# Mutating a nanobody against a Bradyrhizobium DUF6894 protein

The target is a DUF6894 domain-containing protein from Bradyrhizobium, possibly represented here by just one domain. The binder is a 123-residue nanobody.

Target sequence: MPIFFFSVRHGEDACVCNDGAEFVDHNAAWKEMTGVCGDMIADVSRKLPENTEWQMELLDESKRPVFRIRLMAETLQDTD

Starting nanobody: QVQLVESGGGLVQAGGSLRLSCAASGRSLIINAMAWFRQAPGKEREFVAAVNLIGTTDYADSVKGRFTISRDNAKNTVFLQMNSLKPEDTAVYYCAAASRYRGLDREESYAYWGQGTQVTVSS

Backbone model:
């Protein structure tokens, strides 16, 4: 079975969070990753500082990103 | 098929410190939450501390301010720094891990468990 990696990044900090995991295809890996993300999403949103982002990437066997989830908070100008 | 290996237990005098570590290995699941539970003789296993992939922590009230959980995500390794130890902290400490969870402090969330490491705090 193909091997996938994932990484989590919060702001400038980088993290590779597994030794590789086997999935039948990239759709199966994506579904697992989105489930894991969903379990954390309330915590992620509460910890997200202004003008930063949190992201999770699914990487293929060559460590290339194939899917990405990003959550970003931005300060916008007044809109009166 | 995640395997958890604890280390760092031992005997320590009250007021002392101890650092536990637990490394997770295996292929098949993303390891999202890692936790420590403990079981004293004749008591039920109880939650101690947990941390998820993004650093969200939870602590039992009895250890807040004394214990600190931390995690090296690159190595899937969790640590428990135990300071100001008391005799009532004497227990077997278990490492636990999960890819999916409903609550960090819920024993039922954790699918994978280590063998346990003994911590004994003498007066």
């Amino acid at each position: 079975m193909p091997i996938f990696f994932f990484s989590v990044r919060h702001g400038e900090d980088a993290c590779v969070c597994n030794d590789g995991a086997e999935f039948v295809d990239h759709n199966a890996a994506w579904k697992e990753m989105t489930g894991v993300c969903g379990d954390m999403i309330a915590d992620v949103s509460r910890k997200l500082p202004e003008n930063t982002e949190w992201q999770m990437e699914l990487l293929d066997e060559s460590k290339r990103p194939v899917f990405r989830i990003r959550l970003m908070a931005e300060t916008l100008q007044d809109t009166d | 098929q995640v395997q958890l290996v604890e280390s760092g237990g031992g005997l320590v005098q009250a007021g002392g410190s101890l650092r536990l570590s637990c490394a997770a290995s295996g292929r098949s699941l993303i390891i999202n939450a890692m936790a420590w539970f403990r079981q004293a003789p004749g008591k039920e296993r109880e939650f101690v501390a947990a941390v998820n992939l993004i650093g969200t922590t939870d602590y039992a009230d009895s250890v807040k301010g004394r214990f600190t959980i931390s995690r090296d995500n690159a190595k899937n390794t969790v640590f428990l720094q135990m300071n100001s130890l008391k005799p009532e902290d004497t227990a077997v400490y278990y490492c636990a891990a999960a890819s999916r969870y409903r609550g960090l402090d819920r024993e039922e969330s954790y699918a994978y468990w280590g063998q346990g490491t003994q911590v004994t705090v003498s007066s």

The site combines a helical face (Glu32, Gly35, Val36, Asp39, Met40, Asp43), strand residues including Phe6, Val8, Trp54 and Met56, and a loop from Cys17 to Phe23. Numbering runs sequentially along each chain, not by an antibody scheme. All structures and effects on binding here are a prediction model's plausible guesses, not measurements. Each variant is built from the running best and compared with it, and mutations always refer to the nanobody.

Variant 1. S28R replaces a CDR1 serine that only grazes target residues Gly20 to Phe23. The mutation is predicted to be tolerated, with no real change, and the starting design stays. Arg28 forms a salt bridge with the target's Glu32, but an exposed ion pair may barely repay the cost of displacing water and ordering a long side chain.

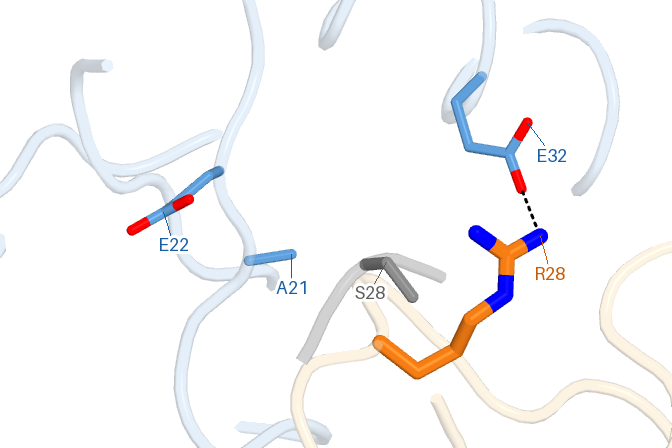
S28R near target Ala21, Glu22 and Glu32, with the old side chain gray, the new one orange and target residues blue. These views use one predicted model apiece and draw its polar contacts as dashes; the discussion ignores those that don't recur across predictions.

Variant 2. N52I changes a CDR2 asparagine that hydrogen-bonds to target Asp43, and Y101R changes a CDR3 tyrosine that rests on target Asp39 and bonds to it through the backbone. The calculation disfavors the pair, which is dropped. No reliable placement emerges, so neither mutation can be singled out. Adding positive charge near acidic residues is apparently not enough.

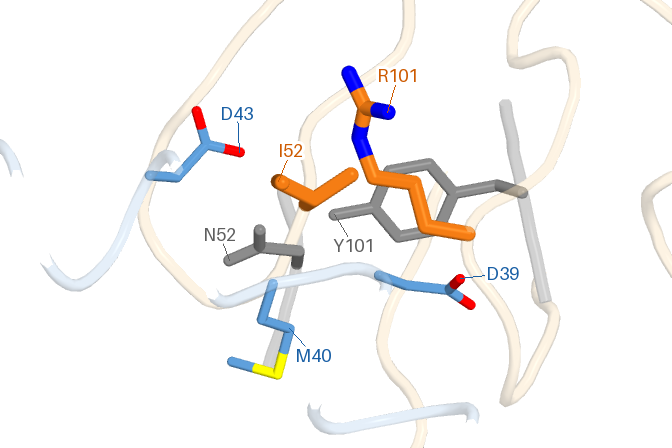
Y101R and N52I with target Asp39, Met40 and Asp43.

Variant 3. G26V and I30W both alter CDR1, where Gly26 brushes target Asp19 and Gly20, and Ile30 lies against target Phe6, Met33 and Val36. The variant scores neither clearly above nor below the running best and is not kept. Val26 finds no stable partner, while Trp30 bonds to the target's Phe4 backbone and spreads across residues including Phe6, Phe23 and Leu58. However, the nanobody's Leu53 loses target Val8, and its Asn76 loses a bond to the Cys17 backbone, perhaps cancelling the gain.

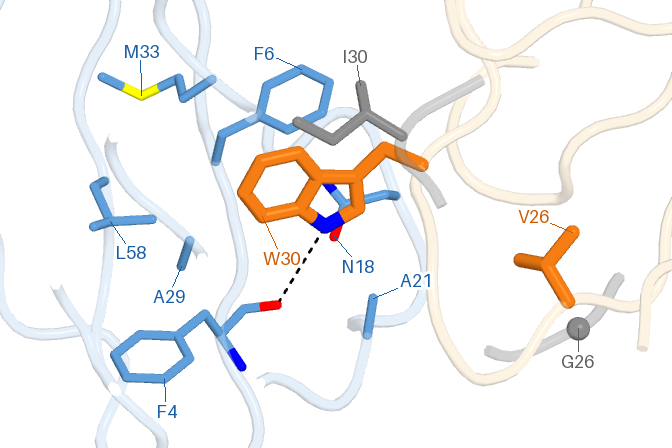
I30W and G26V, with target residues including Phe4, Phe6, Met33 and Leu58.

Variant 4. R100T and Y101S shorten neighboring CDR3 residues. Arg100 lies along target Gly35, Val36 and Asp39, bonding to the Gly35 backbone and forming a salt bridge with Asp39, which Tyr101 also touches. The mutations are predicted to destabilize the complex and are discarded. The model cannot place this variant with confidence; the short side chains probably cover too little of the helix.

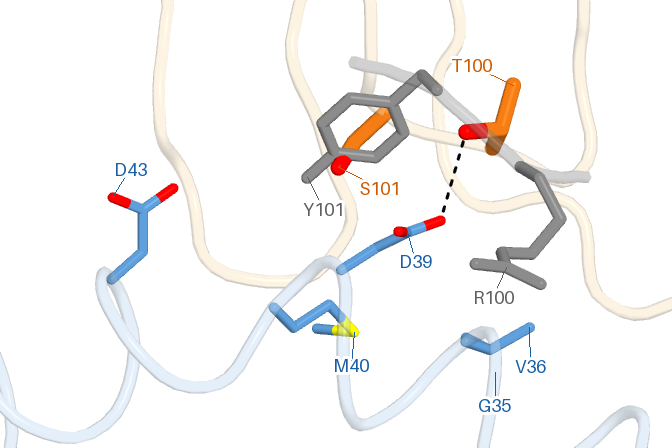
R100T and Y101S beside target Gly35, Val36, Asp39, Met40 and Asp43.

Variant 5. I30L reshapes the side chain touching target Phe6, Met33 and Val36, while R100N removes the arginine paired with target Asp39. This variant scores far below the running best, and its binding position is uncertain. Asparagine lacks arginine's reach and charge, a plausible cause, though leucine's different branching could also contribute.

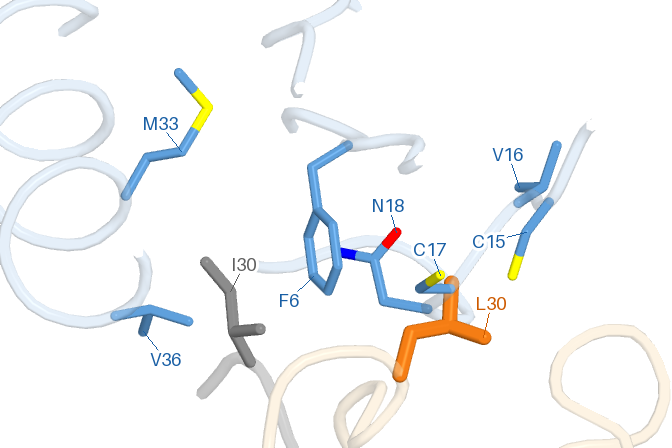
I30L laid onto the earlier design's pose, near target Phe6, Cys17, Met33 and Val36.

Variant 6. L29Y enlarges a CDR1 leucine that skims target Ala21 and Glu32, and S99R replaces a CDR3 serine hydrogen-bonded to Glu32. The pair is favored by the calculation and becomes the running best. Tyr29 settles against target Ala21 and Phe23, and Arg99 forms a salt bridge with Glu32. The nanobody's Ile30 trades target Met33 for Cys17, its Asn32 gains a bond to the Val36 backbone, and its Leu53 loses Val8. Either the aromatic contact or the charge pairing could explain the gain.

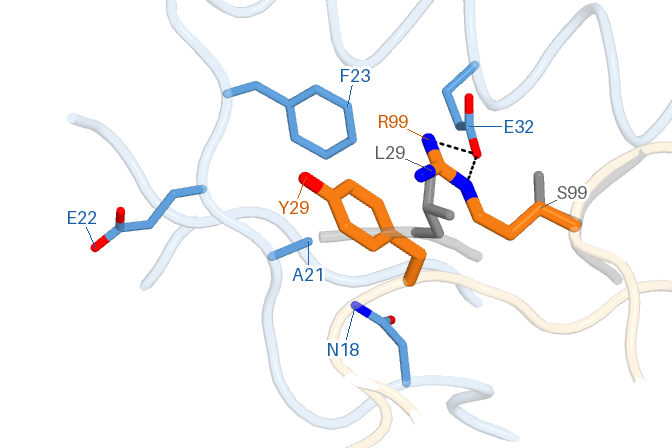
L29Y and S99R with target Ala21, Phe23 and Glu32.

Variant 7. I54M changes a CDR2 isoleucine touching target Met40, Asp43 and Val44. It is predicted to stabilize the complex and is carried forward. Met54 keeps Met40 and Val44 and reaches target Trp54, suggesting that a flexible, unbranched chain fits this hydrophobic patch better. The nanobody's Asn32 and Asn52 now touch Met40 and its Ile30 touches Met56, although Asn52 gives up its bond to Asp43.

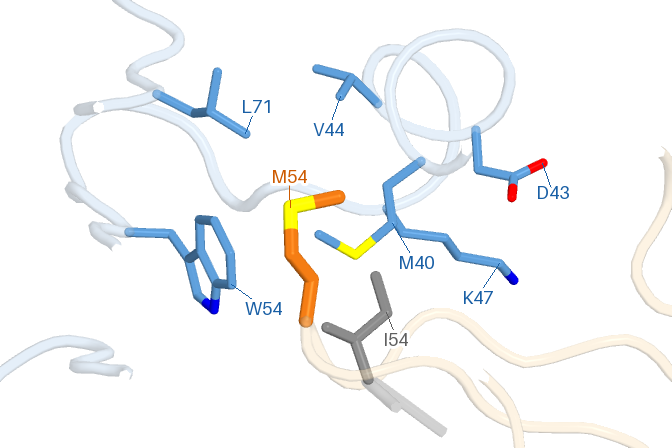
I54M among target Met40, Asp43, Val44 and Trp54.

Variant 8. L53I alters a CDR2 leucine that touches target Val8 in the current model, and R100W replaces the arginine lying along target Gly35 to Asp39. Together they are predicted to be severely damaging, and no trustworthy arrangement is found. Tryptophan offers bulk but no salt bridge, which may matter, although the effect of Ile53 cannot be separated.

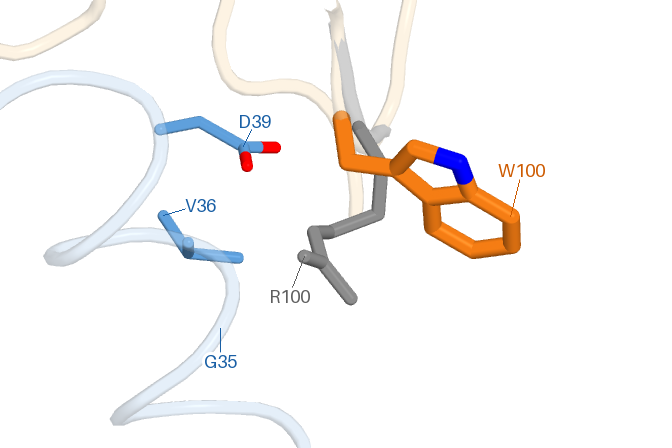
R100W laid onto the earlier design's pose, beside target Gly35, Val36 and Asp39.

Variant 9. N52I and T57W both change CDR2, where Asn52 now rests on target Met40 and Thr57 is only just within reach of target Lys47. The calculation strongly disfavors them, and the running best stands. With the docking unresolved, the cause is unclear, though both variants containing Ile52 fare poorly.

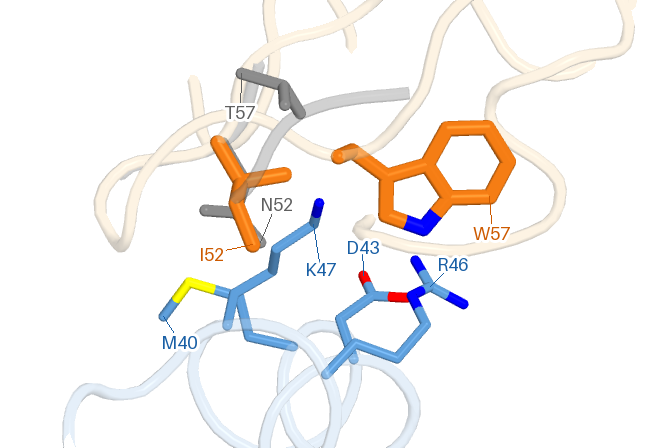
T57W and N52I laid onto the earlier design's pose, near target Met40, Asp43, Arg46 and Lys47.

Variant 10. R27V and S28Q act on CDR1. Arg27 bonds to the target's Cys17 backbone, touches Asn18, and holds Asp19 through a salt bridge and backbone hydrogen bonds; the Ser28 backbone bonds to Asn18. The variant scores above the running best and replaces it. Val27 and Gln28 preserve the links to Asn18 and Asp19 apart from the salt bridge, the Cys17 bond goes, and framework Ala74 gains contact with target Cys15. These contacts do not readily explain the gain, but they suggest that backbone pairing matters more here than the salt bridge.

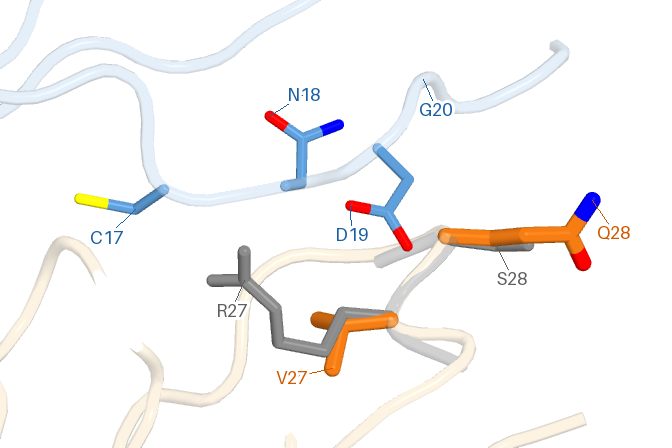
R27V and S28Q along target Cys17, Asn18, Asp19 and Gly20.

Variant 11. N32Y replaces a CDR1 asparagine that touches target Val36 and Met40 and bonds to the Val36 backbone. Y101H replaces the tyrosine that now lies on target Asp39 and Met40 and bonds to Asp39 and Asp43. The pair is predicted to be damaging and is set aside. Tyr32 touches Asp39 and Met40 but loses Val36, and His101 retains only Asp39. Contacts shift elsewhere too, with the nanobody's Asn52 regaining Asp43, yet the lost hydrogen bonds to the helix probably weigh more.

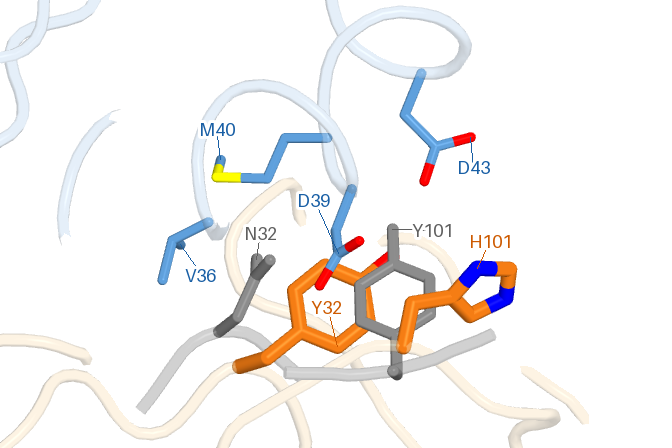
N32Y and Y101H against target Val36, Asp39, Met40 and Asp43.

Variant 12. V27H changes the valine beside target Asn18 and Asp19, and R100L replaces the arginine paired with target Asp39. The prediction is a sharply destabilized complex with no dependable geometry. Leucine's side chain can supply neither the salt bridge nor the bond to Gly35, although His27 may share responsibility.

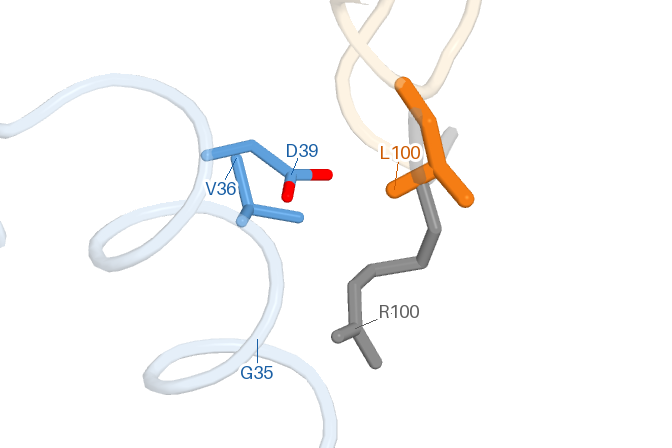
R100L with target Gly35, Val36 and Asp39.

Variant 13. I30G removes the side chain that now contacts target Phe6, Cys17 and Met56, and N52A trims the one on target Met40. The result scores far below the running best. The model settles on no clear placement, plausibly because the truncations leave hydrophobic surface unfilled and glycine loosens CDR1.

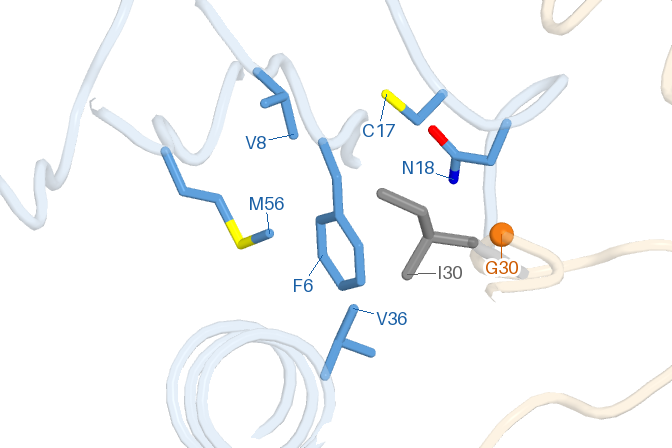
I30G near target Phe6, Val8, Cys17 and Met56.

Variant 14. I30K puts a charge in place of the isoleucine on target Phe6, Cys17 and Met56, while Y101W swaps out the tyrosine bonded to target Asp39 and Asp43. This combination is heavily disfavored by the calculation, and its orientation is uncertain. Burying lysine is likely costly, and tryptophan lacks tyrosine's hydroxyl; either could be at fault.

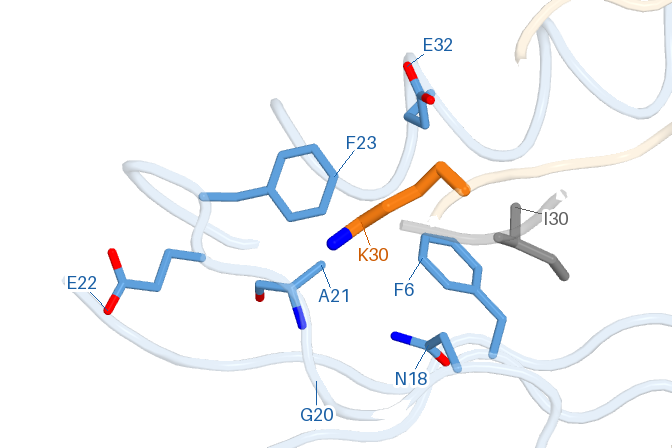
I30K laid onto the earlier design's pose, near target Phe6, Asn18, Phe23 and Glu32.

Variant 15. G26D and N52D introduce acids where Gly26 grazes target Asp19 and Asn52 touches target Met40. They are predicted to destabilize the complex greatly and are not retained. The Asp26 backbone bonds to Asp19, but Asp52 sits close to target Asp43, where repulsion is likely. Among other shifts, the nanobody's Tyr29 and Asn32 lose their bonds to the target backbone.

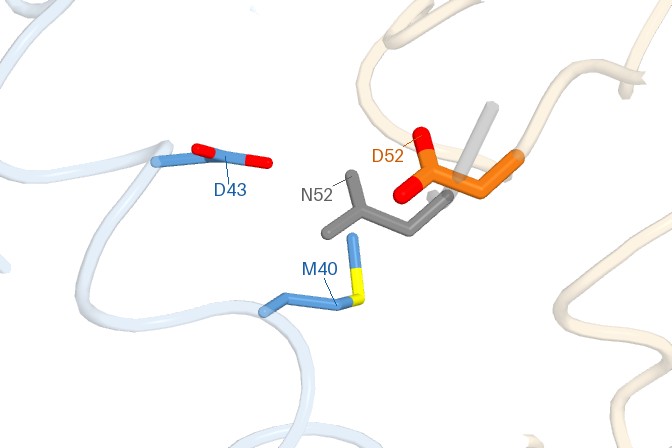
N52D beside target Met40 and Asp43.

Variant 16. V27E replaces the valine that touches target Asn18 and pairs with Asp19 through its backbone. The variant scores below the running best, which stays. Glu27 brings a negative charge close to Asp19, so repulsion is the likely reason: this position can do without a positive charge but seems to resist a negative one.

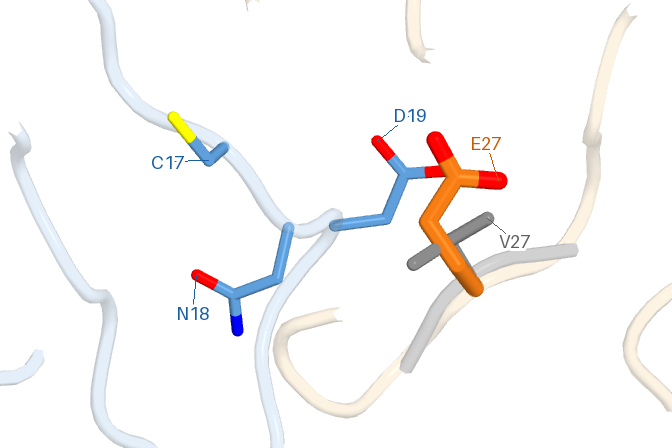
V27E next to target Cys17, Asn18 and Asp19.

The overall best is variant 10, which carries R27V, S28Q, L29Y, I54M and S99R. It scores far above the starting design, and its predicted interface is confident.

Final nanobody: QVQLVESGGGLVQAGGSLRLSCAASGVQYIINAMAWFRQAPGKEREFVAAVNLMGTTDYADSVKGRFTISRDNAKNTVFLQMNSLKPEDTAVYYCAAARRYRGLDREESYAYWGQGTQVTVSS

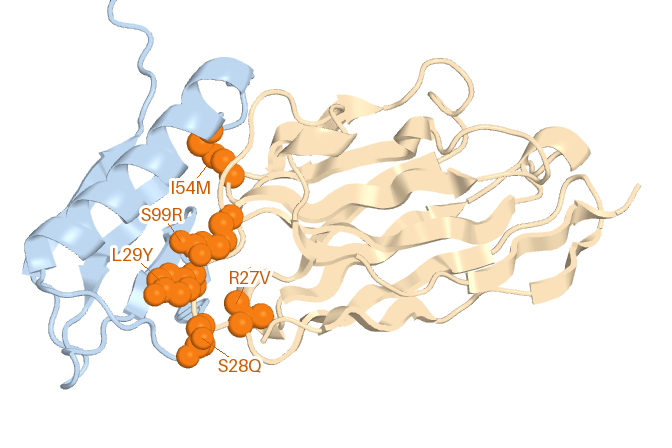
The final complex, with the target pale blue, the nanobody pale orange and side chains that differ from the start as orange spheres.

The predictions favor a binder that meets the target's acidic helix with positive and hydrogen-bonding groups: Arg99 for Glu32, Arg100 for Gly35 and Asp39, Tyr101 for Asp39 and Asp43, and Asn32 for the Val36 backbone. Next to these, they favor hydrophobic side chains, with Ile30 on the target's Phe6 and Met56, Leu53 on Val8 and Met40, and a flexible Met54 on Met40, Val44 and Trp54. Along the target's loop, they favor backbone pairing from a neutral Val27 and Gln28, with an aromatic Tyr29 against Phe23.

The calculations argue against acids at nanobody positions 27 and 52, which face target Asp19 and Asp43, and against glycine or lysine at position 30. Every variant that replaces Arg100, Tyr101 or Asn52 is also disfavored. Of all these warnings, only the one against Glu27 rests on a single mutation, so the others are less certain.